Client: My target is the ParB/Sulfiredoxin domain-containing protein from a Betaproteobacteria bacterium: MRLERIRCTDISPDPRGGRYQSQQSDALADSIRLHGVLRPVLLRASSDGYVIVHGERRWRAAQSLGLEAIPALIVQDFPRSA

My starting antibody Fv, with heavy (HC) and light (LC) chains each numbered sequentially, is: VH: EVQLQESGPSLVKPSQTLSLTCSVTGDSVTTGYWNWIRKFPGNKLEYMGYINSIGRAFYNPSLESRISITRDTSKNQYYLQLNSVTTEDTATYFCARDDPNRPSQYWGQGTTLTVSS VL: QAVVTQESALTTSPGETVTLTCRSSTGAVTIGNPANWVQEKPDHLFTGLIGGTSNRYPGVPARFSGSLIGDKAALTITGAQTEDEAIYFCALRYGKLWVFGGGTKLTVL

Consultant: All structures and binding effects here are computed predictions that only experiments could confirm.

Client: What does HC N101Y do?

Consultant: It underperforms the starting design, our initial reference, in silico. HC Asn101, in CDR-H3, rests against target Arg5 and hydrogen-bonds to its backbone. Tyrosine yields no reliable pose, perhaps because its ring is too bulky for that close approach.

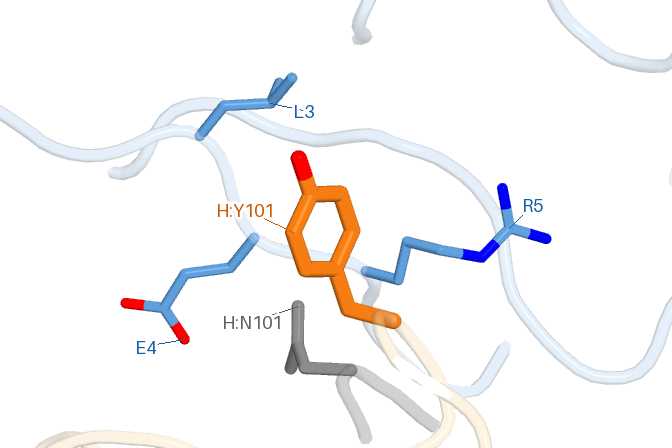
HC N101Y beside target Leu3, Glu4 and Arg5, with the old side chain gray, the new one orange and target residues blue. Here and below, any dashes link polar atoms that lie close in one sampled model; the description keeps to bonds found in a majority of the models.

Client: And HC R56H, in CDR-H2?

Consultant: It ranks better and becomes the reference. Arginine lies against target Asp48 without a salt bridge, while histidine settles against Gly49. A compact ring may fit this target loop more neatly than a long, flexible chain.

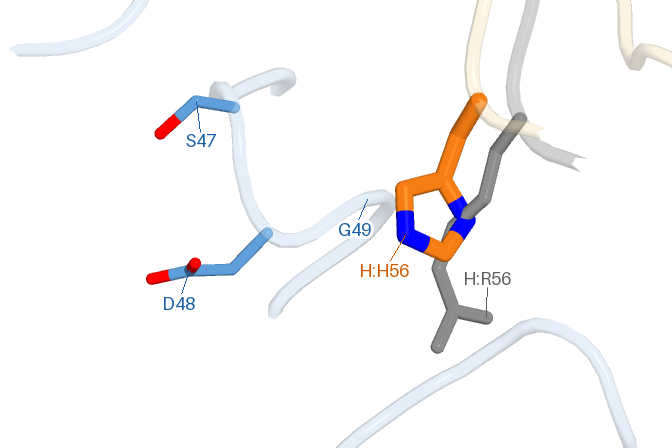
HC R56H with target Ser47, Asp48 and Gly49.

Client: How does HC Y33W fare?

Consultant: Predicted affinity decreases sharply. HC Tyr33, in CDR-H1, packs against target Arg7 and Asp10 and hydrogen-bonds to Asp10. Tryptophan is larger and lacks the hydroxyl, and either difference could explain why no dependable complex emerges.

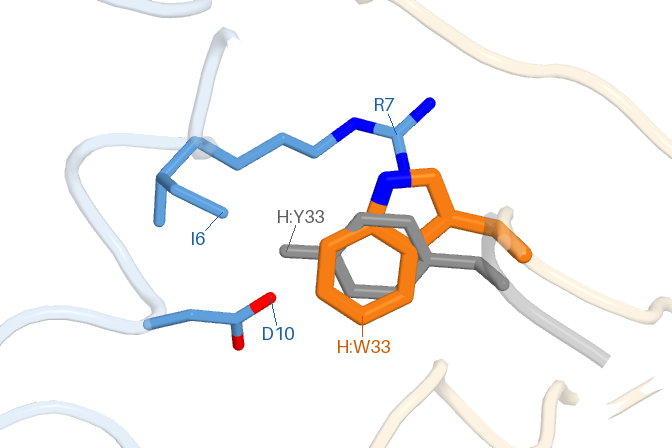
HC Y33W with target Ile6, Arg7 and Asp10.

Client: What about HC I54E?

Consultant: The predicted effect is strongly negative. HC Ile54, in CDR-H2, nestles against target Ala45, Gly49 and Tyr50. With glutamate the binding mode becomes uncertain, suggesting that this largely nonpolar patch accommodates a charge poorly.

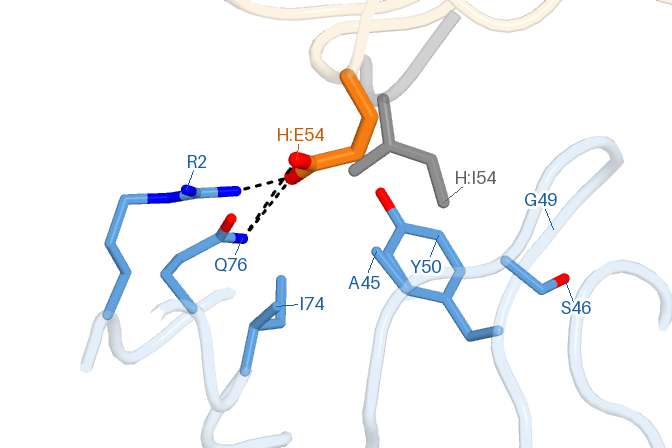
HC I54E with target Ala45, Gly49, Tyr50 and their neighbors.

Client: Suppose we make HC P100D, in CDR-H3.

Consultant: That variant ranks worse. Proline only grazes target Arg5, Arg7 and Ala69. Aspartate gains a salt bridge to Arg7 but sits near the negative Glu68, and HC Asn52 loses its hydrogen bond to target Asp10. Those costs seem to outweigh the gain.

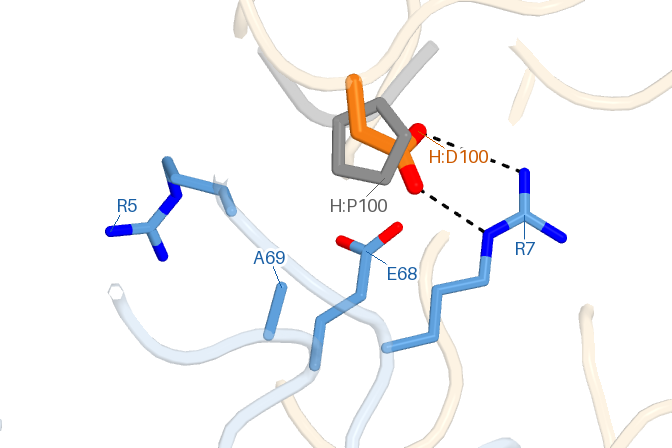
HC P100D with target Arg5, Arg7, Glu68 and Ala69.

Client: And HC P100Y?

Consultant: It outperforms the reference by a wide margin in silico and replaces it. Where proline hardly reaches the target, tyrosine packs against Arg7, Glu68 and Ala69, hydrogen-bonds to Arg7 and Glu68, and bonds through its backbone to Arg5. A neutral, polar ring can plausibly engage both charges without repelling either.

Elsewhere, HC Gly32 and Ser53 gain hydrogen bonds to target Glu4, and HC Asn52 meets target Tyr50, though HC Asn101 stops packing against Arg5.

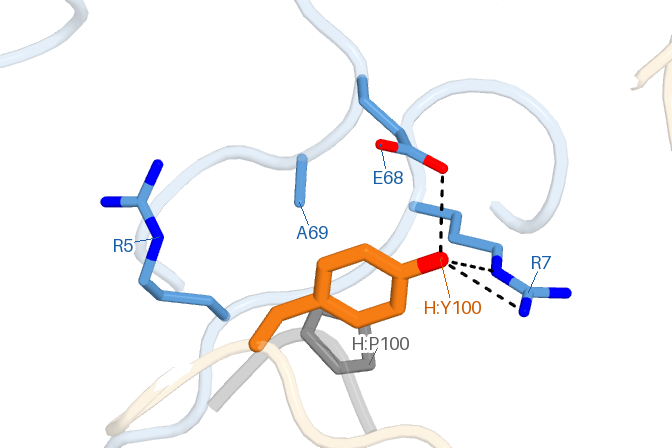
HC P100Y with target Arg5, Arg7, Glu68 and Ala69.

Client: What happens with HC Y50K?

Consultant: It is predicted to be very harmful. HC Tyr50, in CDR-H2, both touches and hydrogen-bonds to target Asp10. Lysine might in principle pair with that acid, but gives no convincing pose. The ring's shape and hydroxyl placement probably matter more than an opposite charge.

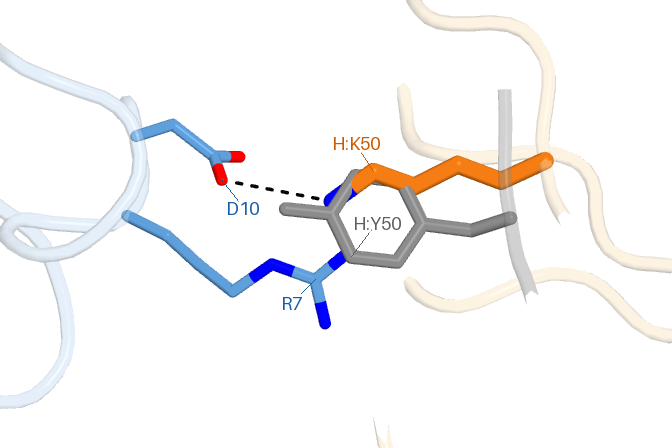
HC Y50K with target Arg7 and Asp10.

Client: How about HC Y33F?

Consultant: This ranks far worse. In the reference, HC Tyr33 hydrogen-bonds to target Asp10 and the Arg7 backbone while packing against both residues. Phenylalanine removes only the hydroxyl, yet the complex can no longer be placed reliably. Together with the tryptophan result, that points to the hydroxyl as a key anchor.

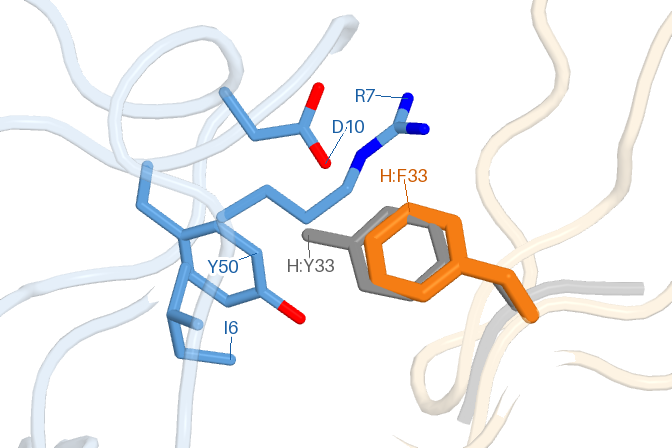
HC Y33F with target Ile6, Arg7, Asp10 and Tyr50.

Client: What does HC Y100E give?

Consultant: A large decrease in predicted affinity. Glutamate packs against target Arg5 and Arg7 and forms a salt bridge with Arg7, but gives up tyrosine's hydrogen bond to Glu68 and its packing there and on Ala69. Like aspartate, it brings negative charge near Glu68, which likely adds to the loss.

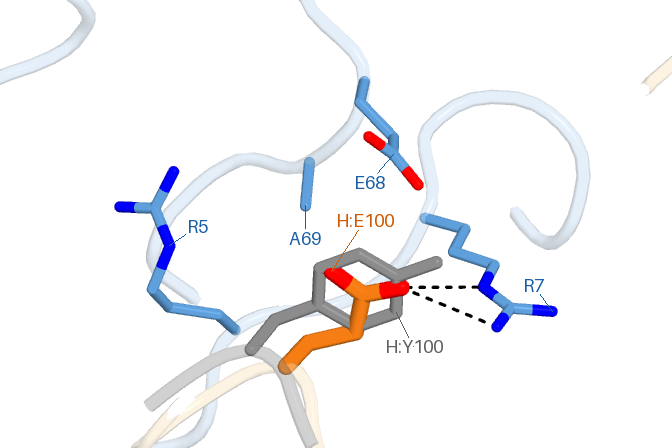
HC Y100E with target Arg5, Arg7, Glu68 and Ala69.

Client: And HC I54D?

Consultant: It underperforms badly in silico. Aspartate makes a salt bridge to target Arg2 and hydrogen bonds to Tyr50 and Gln76, while HC His56 gains backbone partners in target Ser46 and Gly49. However, isoleucine's packing on Ala45 and Gly49 disappears, as do HC Tyr50's packing and HC Asn52's hydrogen bond at target Asp10. As with glutamate, charge seems a poor substitute for nonpolar fit.

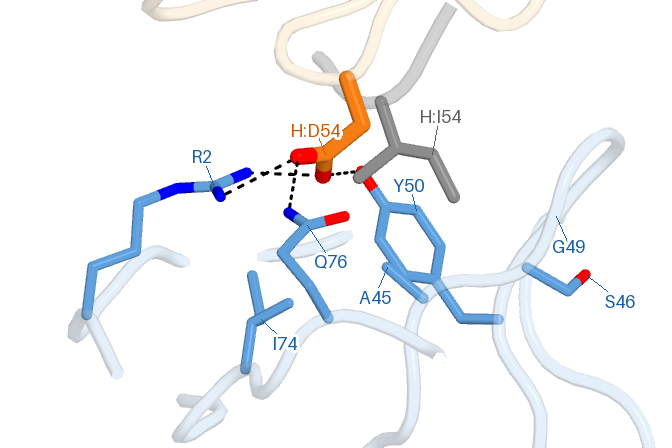
HC I54D with target Arg2, Ala45, Gly49, Tyr50 and Gln76.

Client: On the light chain, what about LC P34F?

Consultant: The predicted effect is positive, so this is now the reference. In CDR-L1, proline touches only target Glu68, whereas phenylalanine also reaches Leu67. Broader coverage of that loop apparently more than offsets LC Arg93 no longer packing against Glu68.

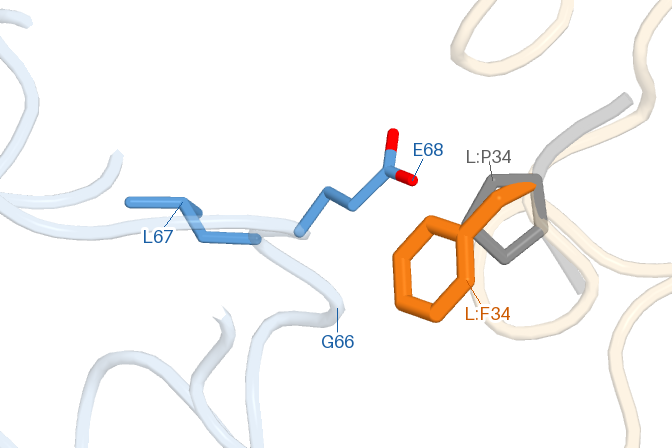
LC P34F with target Gly66, Leu67 and Glu68.

Client: How does HC N52R compare?

Consultant: It ranks much worse. HC Asn52, in CDR-H2, hydrogen-bonds to target Asp10 and leans on target Tyr50. Arginine keeps the latter contact but trades the Asp10 bond for a salt bridge to Glu4. HC His56 gains hydrogen bonds, yet HC Tyr50, Ser53 and Ile54 all lose contacts, so the longer side chain probably unsettles the loop.

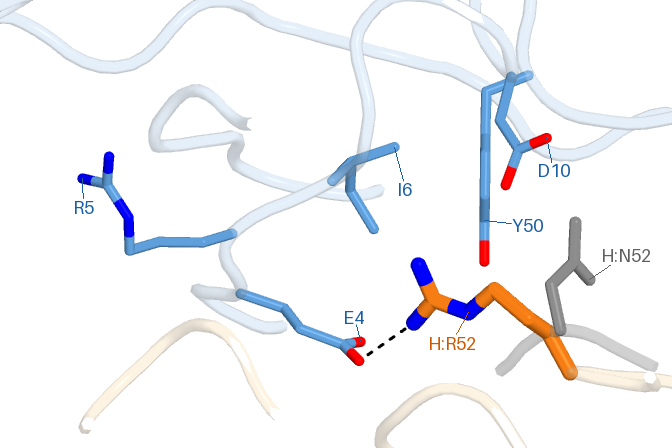
HC N52R with target Glu4, Asp10, Tyr50 and their neighbors.

Client: And LC K96L, in CDR-L3?

Consultant: Predicted affinity decreases. Both side chains rest against target Thr9, so the local contacts don't explain it. Farther away, HC Ser53 loses its backbone hydrogen bond to target Tyr50, which may contribute.

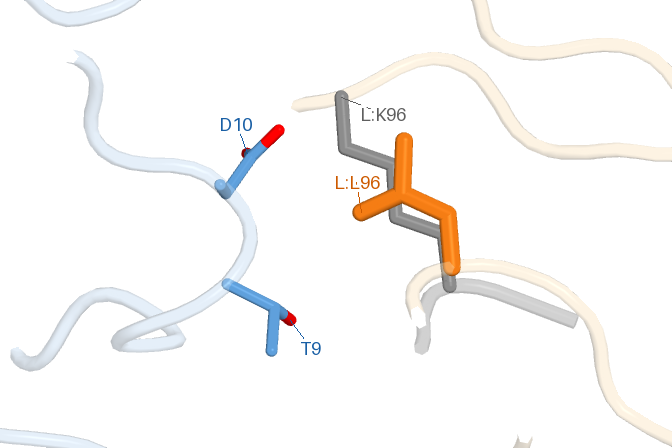
LC K96L with target Thr9 and Asp10.

Client: What about HC Y100R?

Consultant: The swap is predicted to be highly harmful, and the model finds no trustworthy pose. Tyrosine bridges target Arg7 and Glu68. Arginine could suit Glu68 but would presumably repel Arg7, mirroring the acids' problem.

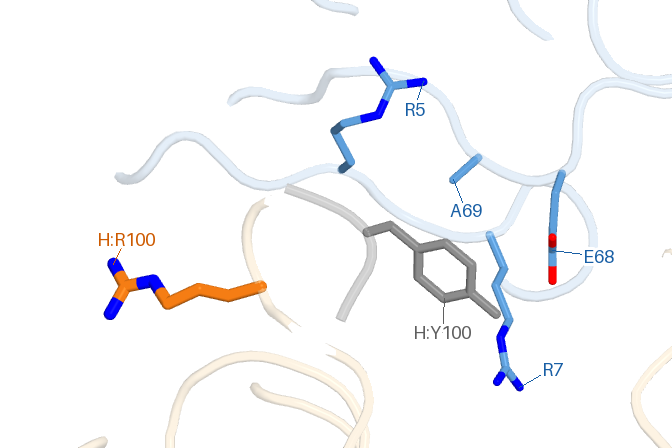
HC Y100R overlaid on the reference's pose, with target Arg5, Arg7, Glu68 and Ala69.

Client: What is the effect of HC D98T?

Consultant: The predicted effect is strongly negative. HC Asp98, in CDR-H3, forms a salt bridge with target Arg7. Neutral threonine cannot, and the docking becomes uncertain. That charge may matter especially because the positive LC Arg93 also lies near Arg7.

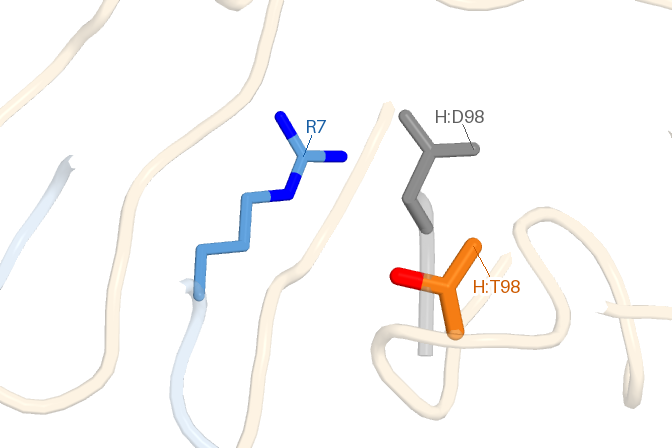
HC D98T with target Arg7.

Client: And HC S53H, in CDR-H2?

Consultant: It ranks far below the reference. Histidine retains serine's hydrogen bonds to target Glu4 and Tyr50 and adds packing on Glu4 and Ile6, but the backbone bond to Tyr50 goes. HC Tyr50 also stops packing on target Asp10, and HC Asn52 on target Tyr50. The extra bulk may push the loop out of position.

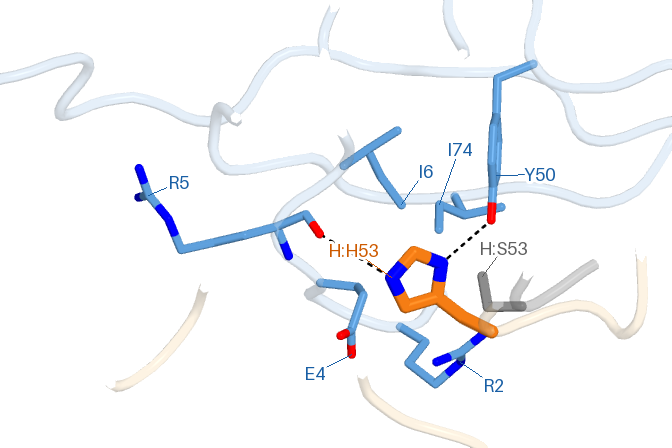
HC S53H with target Glu4, Ile6, Tyr50 and their neighbors.

Client: How does LC F34R do?

Consultant: Predicted affinity decreases steeply. Phenylalanine covers target Leu67 and Glu68, while arginine leaves no well-defined complex despite the nearby acid. This spot seems to favor nonpolar packing over charge pairing.

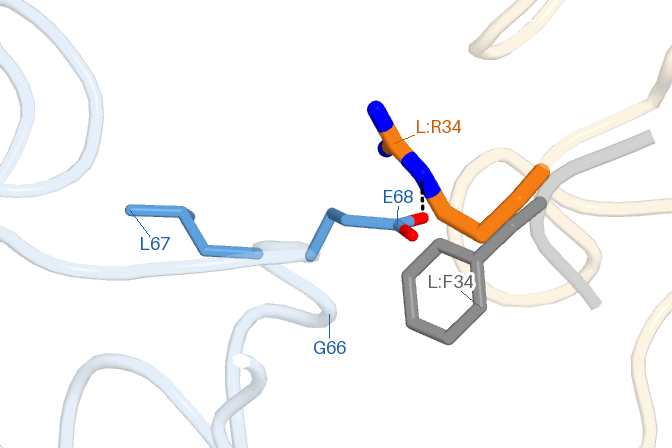
LC F34R with target Gly66, Leu67 and Glu68.

Client: And LC F34M?

Consultant: It underperforms in silico. Methionine still touches target Leu67 and Glu68, but LC Arg93 loses its hydrogen bond to target Thr9, and HC Ser53 its backbone bond to target Tyr50. A rigid ring may seat the interface better than a flexible chain.

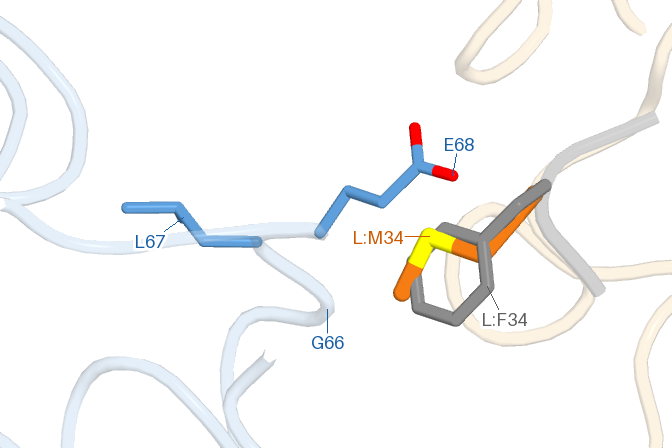
LC F34M with target Gly66, Leu67 and Glu68.

Client: Which design comes out best overall?

Consultant: The one carrying HC R56H/P100Y and LC P34F. It ranks far better than the start, with a confidently predicted interface: VH: EVQLQESGPSLVKPSQTLSLTCSVTGDSVTTGYWNWIRKFPGNKLEYMGYINSIGHAFYNPSLESRISITRDTSKNQYYLQLNSVTTEDTATYFCARDDYNRPSQYWGQGTTLTVSS VL: QAVVTQESALTTSPGETVTLTCRSSTGAVTIGNFANWVQEKPDHLFTGLIGGTSNRYPGVPARFSGSLIGDKAALTITGAQTEDEAIYFCALRYGKLWVFGGGTKLTVL

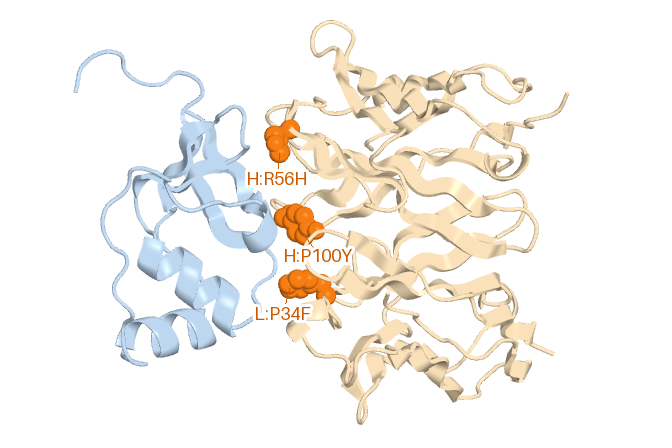
The whole final complex, with the target pale blue, the binder pale orange and side chains differing from the start as orange spheres.

Client: So what does this target want from a binder?

Consultant: The predictions favor an interface centered on target Arg7 and Asp10. Arg7 pairs with an acid at HC 98 and shares a neutral tyrosine at HC 100 with Glu68. Asp10 takes hydrogen bonds from HC Tyr33, Tyr50 and Asn52.

Around that center, they favor small polar residues, HC Ser53 and Asn101, along the target's Glu4 and Arg5 strand. Nonpolar HC Ile54 and compact HC His56 suit the region around target Gly49, an aromatic ring at LC 34 covers Leu67 and Glu68, and lysine is preferred to leucine at LC 96.

They disfavor removing the HC Tyr33 hydroxyl or the HC Asp98 charge, enlarging HC 52, 53 or 101, and placing acids at HC 54, positive charge at HC 50 or LC 34, or either charge at HC 100. In these models, a new salt bridge does not make up for disturbed packing and hydrogen bonds.